Client: How does an antibody grip a surface where greasy side chains lie among charges of both signs? The target is an acyl carrier protein from Streptomyces, and the binder is an Fv.

Target sequence: MKAEYGNEADRTAALIEIWREVLGPQHLDEDSDLFEAGGASMHVLEIVGRVSEVMDVNVRLRQIFEYSTPKSLSVFLGASQLQSER

Starting design: VH: DVQLQESGPGLVKPSQSLSLTCTVTGYSDLDQVIQNWIRQFPGNKLEWMGYIDFFGLTVYNPSLKSRISITRDTSKNQFFLQLNSVTTEDTATYYCAINVELSQYWGQGTLVTVSA VL: DIVLTQSPTIMSVSPGEKVTLTCSASSSDPSSLLYWYQQKPGSSPKVWIYSTSRLASGVPARFSGSGSGTSYSLTISSMEAEDAASYFCLQVPGDILTFGGGTKLELK

Backbone model:
Amino acid sequence: MKAEYGNEADRTAALIEIWREVLGPQHLDEDSDLFEAGGASMHVLEIVGRVSEVMDVNVRLRQIFEYSTPKSLSVFLGASQLQSER
Amino acid sequence: DVQLQESGPGLVKPSQSLSLTCTVTGYSDLDQVIQNWIRQFPGNKLEWMGYIDFFGLTVYNPSLKSRISITRDTSKNQFFLQLNSVTTEDTATYYCAINVELSQYWGQGTLVTVSA
Amino acid sequence: DIVLTQSPTIMSVSPGEKVTLTCSASSSDPSSLLYWYQQKPGSSPKVWIYSTSRLASGVPARFSGSGSGTSYSLTISSMEAEDAASYFCLQVPGDILTFGGGTKLELK
């Protein structure tokens, strides 16, 4: 994961921006569920690809379904980074 | 290398069903991707026909939804198109395609002619 | 039902000139994704631009995409011979996919 996303707040802000870019203009915040915001199968694939590319991480579809808000995904990515550093 | 290959009859009679198979090689997780059928008419116009998603749920073009069925067999790494009650207006090159994150892979296409 | 209109149907451009291809939607969908595809004769279409403005892998930097609402553009800052192809826009209104009619870009 790129160093600029090591902080949870910075990571969450970046994920909110990805949600906004993929799901279009609407009110989105750290608690916005991508499916409730109008996300469908194509949006999920684009979010997986965008997160993996922007943050240089390996994110799976299953993880996007399990962690479908910017905050929850941010927390998951942080926990995964600590585990790989051990 | 991800490769897709369409197969099926190249000639179908009006009022019958068109059936095609897409065989995927170089990628084995069809339940992690979206599988599409697209056709291109004479004159180059493209039409998305439908897809089956990573849960096996189908979404069809409303213009076709009474005639179309998309299914898959993940154990064979294949997905299928059935188009019922065809007319000469269904003559087109048929493509299969898969969406893998930000990438999209297409078959070479197969011409299906509907003629008496 | 969203209809995507691409005009003109054929465009001839000299090398080095700026190209702008347009895609107009019959209505706006704020959750809709907009894609551009390039197709050369004898080949299947390839994703060229996704999410309105993001270049697919391997696409030259002279390409760009923009737009919102009902009006979208693909721009080539300086036409190259290899850019001669047909270009299609595609939009994902809700979870259905709709193609535009295409523009054939020819080298003059």

Consultant: It has to cover the nonpolar patches while compensating any charged group it takes out of water. All structures and outcomes here are computed, with no experimental confirmation. Numbering is sequential along each chain, and residues without a heavy-chain or light-chain label are the target's. Each design is built on the incumbent, the best so far, and its substitutions are dropped unless it does better.

Client: What about heavy-chain Q32E and F54L with light-chain V92L? The glutamine touches target Leu61, the phenylalanine spans Ser41, Val44, Leu45, Leu61 and Phe65, and the valine meets Met42.

Consultant: Predicted affinity increases, making this the incumbent. The glutamate forms salt bridges with Arg60 and Arg62, heavy-chain Leu54 lies against Leu61, Arg62 and Phe65, and light-chain Leu92 stays on Met42. Charge pairing plausibly helps, though no substitution is tested alone.

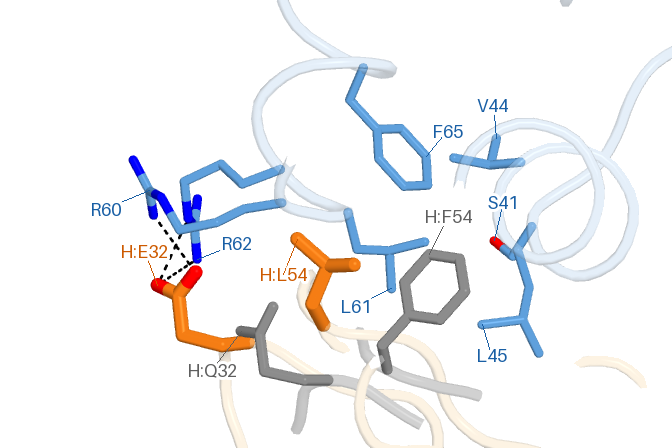
Heavy-chain F54L and Q32E near target Arg60, Leu61, Arg62 and Phe65, with old side chains gray, new ones orange and target residues blue. Each close-up shows one of several predicted models, with close polar atoms joined by dashes; the text follows the consensus of the predictions, so the two can differ.

Client: And heavy-chain Y51N and L102Y? The CDR-H2 tyrosine rests on Ser41 and Met42, the CDR-H3 leucine on Gly49.

Consultant: That is a poorer predicted binder. The asparagine makes no lasting contact, and the new tyrosine still reaches only Gly49. Uncovering Ser41 and Met42 may be the cost.

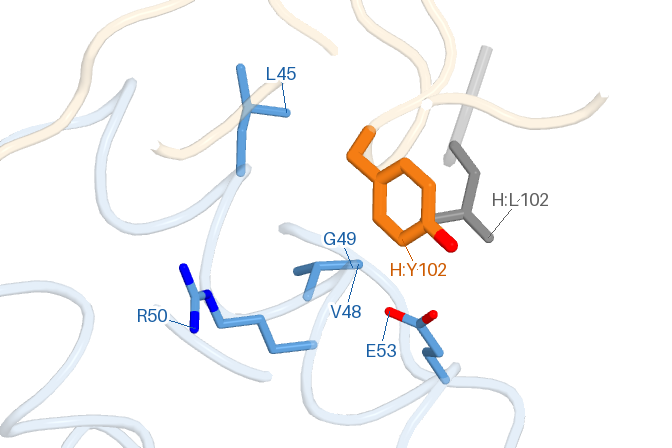
Heavy-chain L102Y near target Val48, Gly49 and Arg50.

Client: Take heavy-chain F55Y with light-chain D29S and L33H. The phenylalanine touches Phe65; in CDR-L1, the aspartate has no partner and the leucine meets Val22 and Glu46.

Consultant: This is expected to be a stronger binder, and all three carry forward. The tyrosine keeps Phe65 and hydrogen-bonds to Arg62, the histidine bonds to Glu46 and the Val22 backbone, and the serine stays free. Giving polar groups polar partners probably helps.

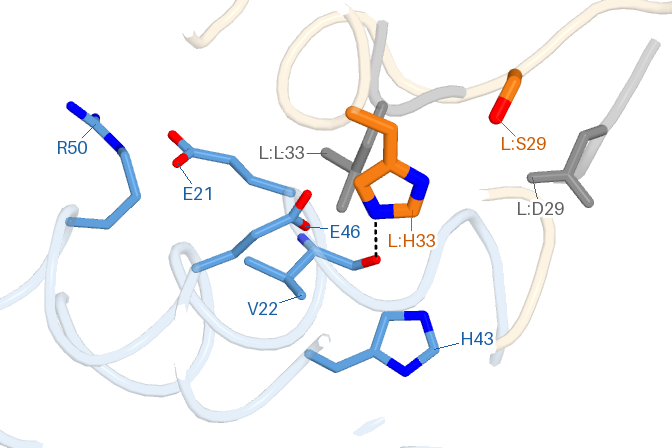
Light-chain L33H and D29S near target Val22, His43 and Glu46.

Client: What of heavy-chain V100P and E101R, in CDR-H3? The valine has no stable contact; the glutamate lies along Val48 and Arg60 and hydrogen-bonds to the Leu61 backbone.

Consultant: Predicted affinity decreases. The proline grazes Leu61, and the arginine bonds to Ser52 and Asn58 instead. Positive charge may be unwelcome beside Arg60, and proline may constrain the loop.

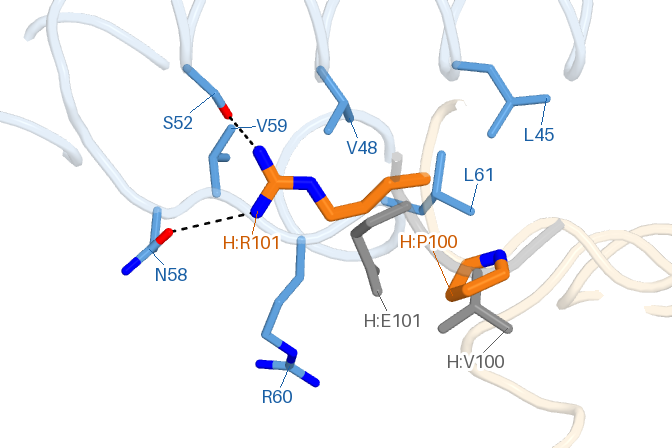
Heavy-chain E101R and V100P near target Ser52, Asn58, Arg60 and Leu61.

Client: How about light-chain Y50D in the framework and P93Y in CDR-L3? Neither original residue consistently touches the target.

Consultant: It is a better predicted binder and becomes the incumbent. Neither replacement makes a lasting contact either, so direct interactions don't explain it. The effect may be indirect: light-chain Ser32 gains a hydrogen bond to Glu46, and light-chain Arg54 one to the Gly49 backbone.

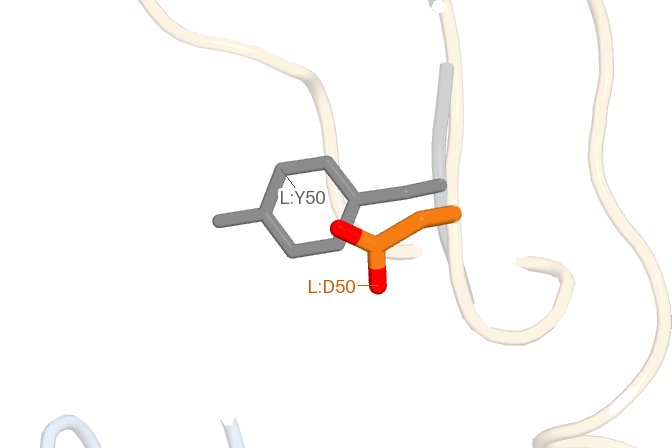
Light-chain Y50D, with no target residue near enough to draw.

Client: Consider light-chain H33A and L92S. The histidine bonds to Val22 and Glu46, and the leucine covers Met42 and His43.

Consultant: Predicted affinity decreases sharply. Alanine touches Glu46 but cannot supply those bonds, serine loses contact, and light-chain Tyr35 also releases Glu46. Both polar and nonpolar losses probably contribute.

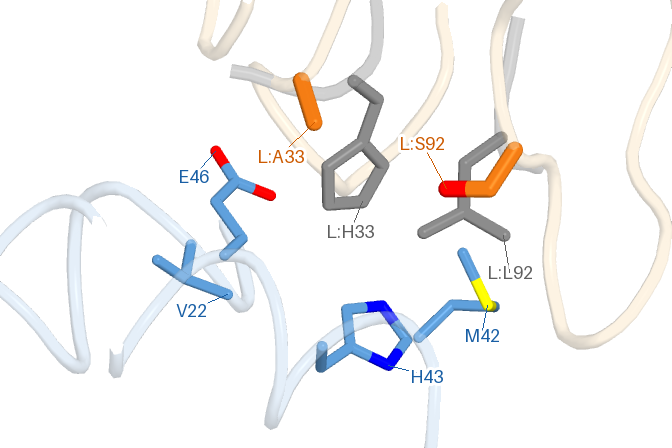
Light-chain H33A and L92S near target Val22, Met42, His43 and Glu46.

Client: What about heavy-chain E32F and L54F with light-chain H33R? The glutamate pairs with Arg62, the leucine touches Leu61, Arg62 and Phe65, and the histidine links Val22 and Glu46.

Consultant: That is expected to be a much weaker binder. The pose shifts, and although both rings reach Phe65, the salt bridge and two hydrogen bonds to Arg62 disappear. The arginine pairs with Glu46 but approaches Arg50, so repulsion may add to the damage.

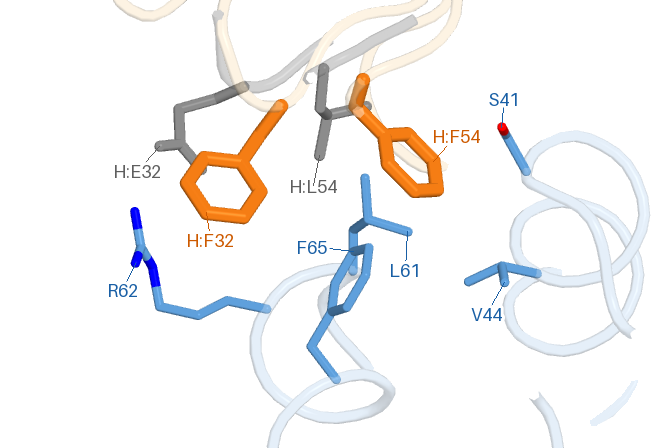
Heavy-chain L54F and E32F near target Leu61, Arg62 and Phe65, with the old binder laid onto the new pose.

Client: And light-chain G94K, D95S and L97M, in CDR-L3? The glycine grazes His43, the aspartate grazes Ala40, and the leucine sits on Met42.

Consultant: Predicted affinity decreases. The methionine keeps Met42, the serine skims Ala40 and His43, and the lysine finds no partner. These local changes explain little, though heavy-chain Glu101 loses Val48 and Arg60, which may matter.

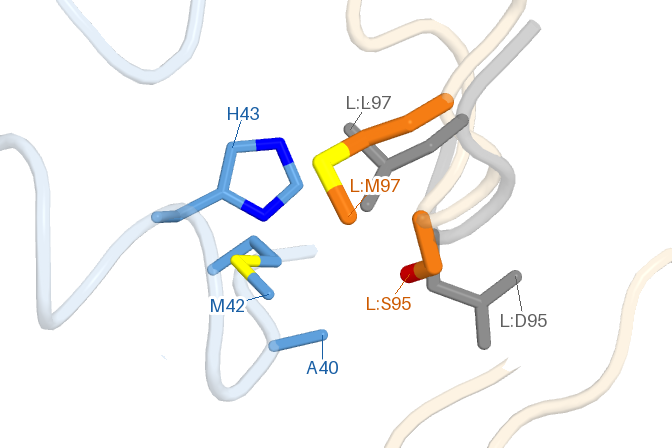
Light-chain L97M and D95S near target Ala40, Met42 and His43.

Client: Suppose two tyrosines change, heavy-chain Y55L and light-chain Y35L. The first bonds to Arg62 and touches Phe65; the second bonds to Glu46.

Consultant: The result is a far poorer predicted binder. Heavy-chain Leu55 retains only Phe65, and light-chain Leu35 loses contact. Leucine has no hydroxyl to offer either charged residue, which is a likely reason.

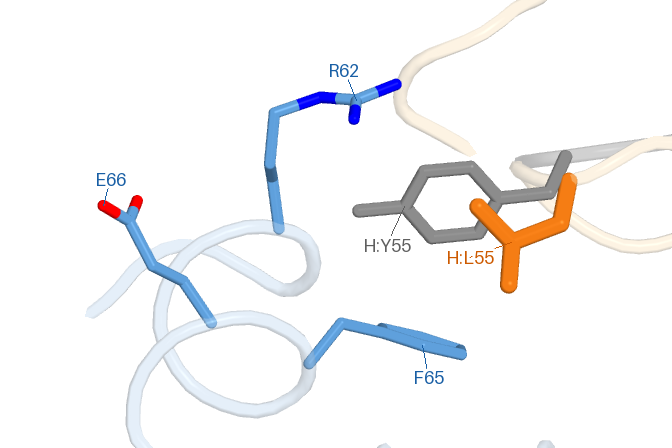
Heavy-chain Y55L near target Arg62, Phe65 and Glu66.

Client: What happens with heavy-chain D31N and E101D plus light-chain L92Y? The aspartate has a backbone hydrogen bond with Arg62, the glutamate engages Val48, Arg60 and Leu61, and the leucine covers Met42 and His43.

Consultant: This is expected to be a weaker binder. The asparagine disengages, and the tyrosine trades His43 for Glu46. Heavy-chain Asp101 keeps the Arg60 salt bridge and Leu61 hydrogen bond but no longer nestles against Val48 or Leu61, suggesting that length matters alongside charge.

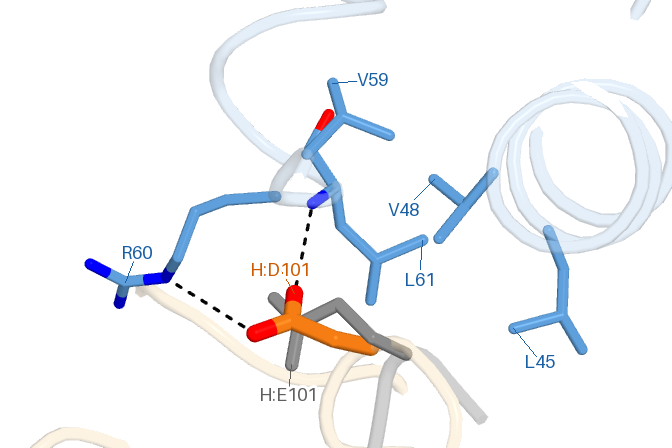
Heavy-chain E101D near target Val48, Arg60 and Leu61.

Client: How do heavy-chain I34M and Y51F fare with light-chain L92A? The isoleucine touches Ser41, the tyrosine Ser41 and Met42, and the leucine Met42 and His43.

Consultant: Predicted affinity decreases. The methionine adds Leu45 and the phenylalanine keeps both contacts, but the alanine hardly reaches Met42. That lost cover, or the missing hydroxyl, could be responsible.

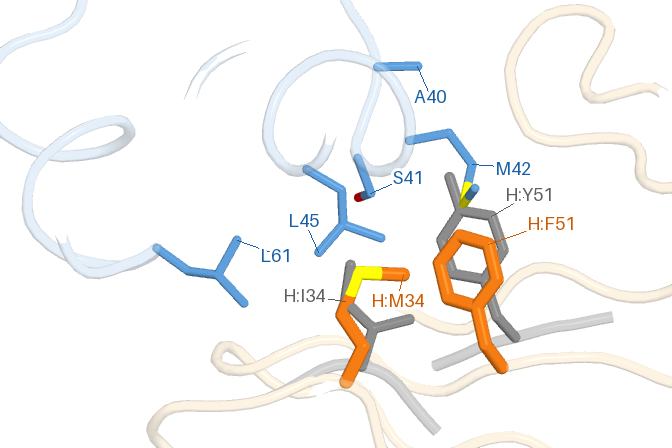
Heavy-chain I34M and Y51F near target Ser41, Met42 and Leu45.

Client: And light-chain Y35R, D95G and L97F? The tyrosine bonds to Glu46, the aspartate skims Ala40, and the leucine meets Met42.

Consultant: They give a much poorer predicted binder. Despite its complementary charge, the arginine only brushes Glu46. The phenylalanine keeps Met42, the glycine grazes His43, and heavy-chain Glu101 loses Val48 and Arg60. Losing the tyrosine's hydrogen bond plausibly contributes.

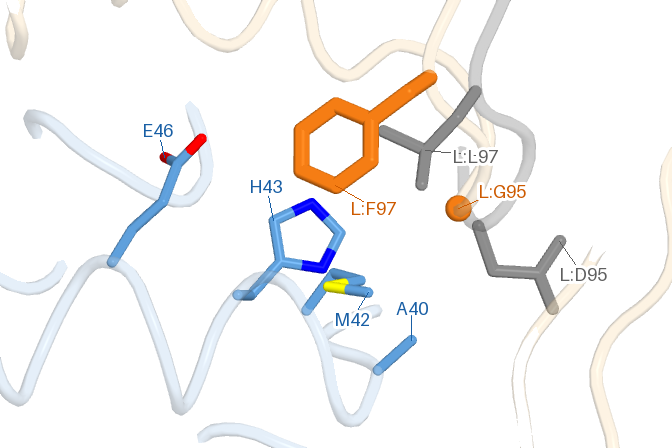
Light-chain L97F and D95G near target Ala40, Met42 and His43.

Client: Take heavy-chain V33P and L102M with light-chain R54F. The valine brushes Leu61, the leucine touches Ser52, and the CDR-L2 arginine engages Glu53 and the Gly49 backbone.

Consultant: A weaker binder is expected. The methionine adds Gly49, but the proline has no contact and the phenylalanine merely skims Arg50. The lost Glu53 salt bridge may count, as may heavy-chain Tyr55 releasing Arg62.

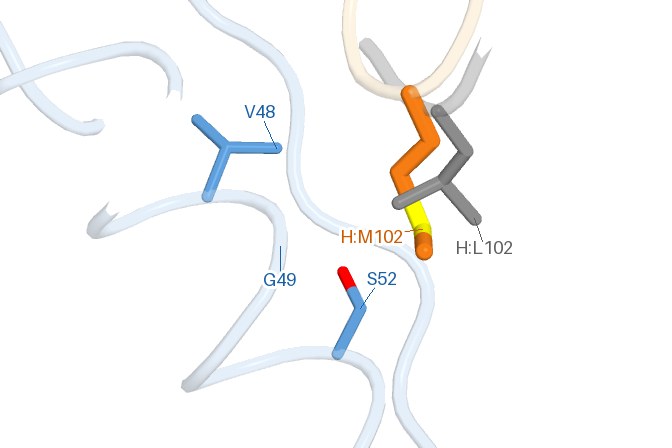
Heavy-chain L102M near target Val48, Gly49 and Ser52.

Client: What about heavy-chain Y51F and L102F, replacing the tyrosine on Ser41 and Met42 and the leucine on Ser52?

Consultant: Predicted affinity decreases steeply. Both rings preserve those contacts, so the size of the drop is hard to explain locally. Heavy-chain Tyr55 loses Arg62, which hints at a disturbance elsewhere in the interface.

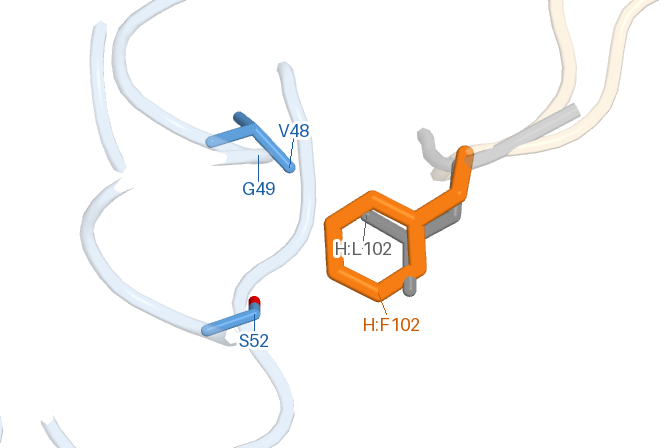
Heavy-chain L102F near target Val48, Gly49 and Ser52.

Client: Consider heavy-chain D31S, E32L and Y51N. Both CDR-H1 acids engage Arg62, and the tyrosine rests on Ser41 and Met42.

Consultant: This is a far poorer predicted binder. No reliable arrangement of the complex emerges, so new contacts cannot be described. Removing two negative charges opposite the target's arginines is one possible cause.

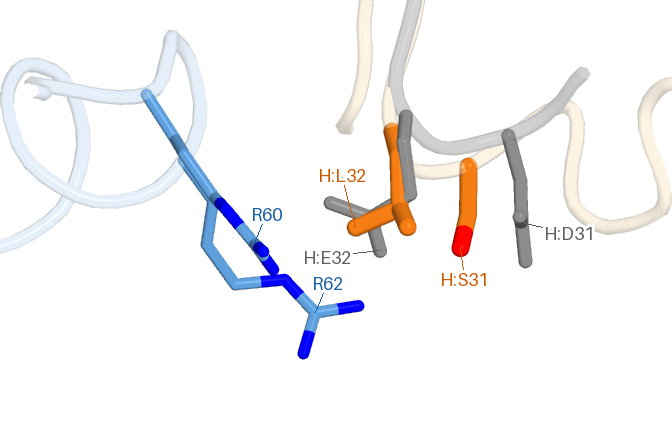
Heavy-chain E32L and D31S near target Arg60 and Arg62.

Client: And heavy-chain Y27F and L54G? The tyrosine just reaches Arg60, while the leucine lies against Leu61, Arg62 and Phe65.

Consultant: The design is expected to be a far weaker binder. The phenylalanine has no stable contact, the glycine scarcely meets Leu61, and two hydrogen bonds to Arg62 vanish. Glycine probably leaves the nonpolar patch uncovered and may loosen CDR-H2.

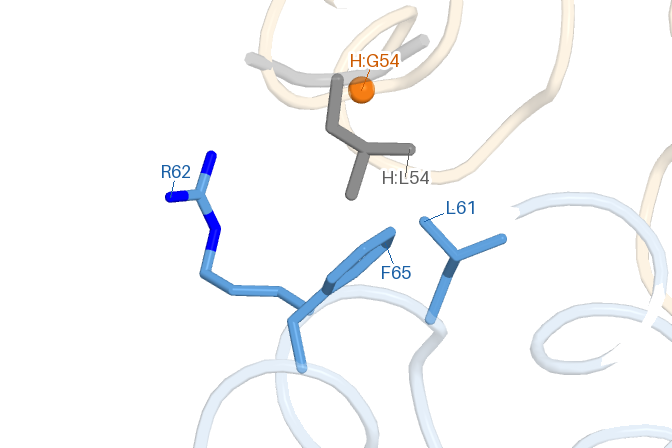
Heavy-chain L54G near target Leu61, Arg62 and Phe65.

Client: What of heavy-chain D31G and N36A? The aspartate makes its backbone bond with Arg62, and the asparagine lightly touches Met42.

Consultant: Predicted affinity decreases. Glycine preserves the backbone bond, alanine loses contact, and light-chain Ser32 lets go of Glu46. Less negative charge near Arg62 might also matter, but the cause is uncertain.

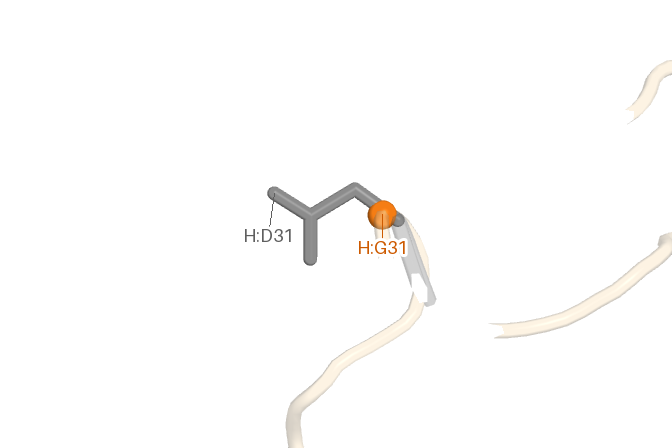
Heavy-chain D31G, with no target residue near enough to draw.

Client: How about heavy-chain V33P and E101D with light-chain S32G? The valine brushes Leu61, the glutamate engages Val48, Arg60 and Leu61, and the serine bonds to Glu46 and the Glu21 backbone.

Consultant: It is a much poorer predicted binder. Neither proline nor glycine holds a contact, and the aspartate keeps its polar links but loses Val48. Heavy-chain Tyr55 also releases Arg62, so several losses probably add up.

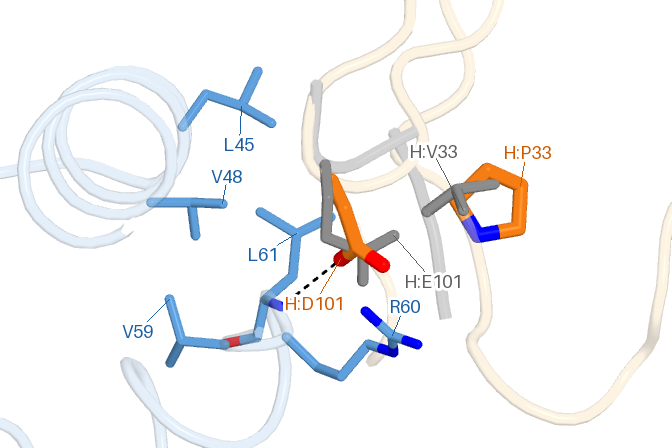
Heavy-chain E101D and V33P near target Val48, Arg60 and Leu61.

Client: Which design is best overall?

Consultant: The incumbent carrying heavy-chain Q32E, F54L and F55Y with light-chain D29S, L33H, Y50D, V92L and P93Y. It is a far better predicted binder than the start, with a confidently modelled interface.

Final design: VH: DVQLQESGPGLVKPSQSLSLTCTVTGYSDLDEVIQNWIRQFPGNKLEWMGYIDLYGLTVYNPSLKSRISITRDTSKNQFFLQLNSVTTEDTATYYCAINVELSQYWGQGTLVTVSA VL: DIVLTQSPTIMSVSPGEKVTLTCSASSSSPSSHLYWYQQKPGSSPKVWIDSTSRLASGVPARFSGSGSGTSYSLTISSMEAEDAASYFCLQLYGDILTFGGGTKLELK

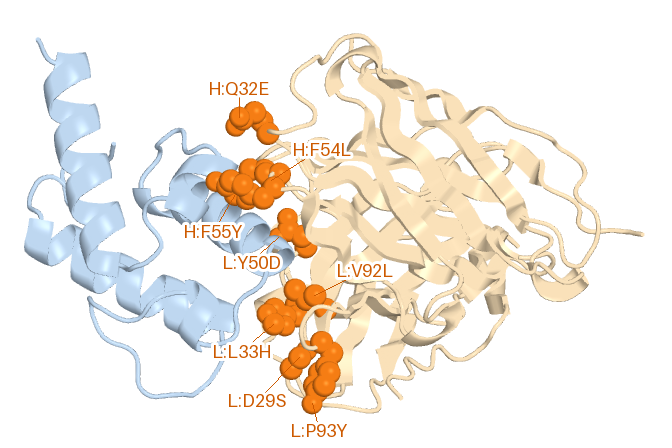
The whole final complex, with the target pale blue, the binder pale orange and side chains that differ from the start as orange spheres.

Client: So what does this target want from a binder?

Consultant: The substitutions come in groups, so individual preferences are inferences. Opposite target Arg60 and Arg62, the predictions favor acids, heavy-chain Asp31, Glu32 and Glu101, supported by the hydrogen bond from heavy-chain Tyr55. Around target Glu46 they favor hydrogen-bond donors, light-chain Ser32, His33 and Tyr35, while light-chain Arg54 pairs with Glu53.

For the nonpolar patches, they favor heavy-chain Leu54 against Leu61 and Phe65, and heavy-chain Tyr51 with light-chain Leu92 and Leu97 around Met42. They disfavor designs that shrink heavy-chain Leu54 or light-chain Leu92, shorten or reverse the charge of heavy-chain Glu101, put a ring at heavy-chain position 102, or strip hydroxyls from the tyrosines that firmly contact the target. Designs offering arginine to Glu46 also have lower predicted affinity: an opposite charge seems useful only where its geometry and neighbors suit it.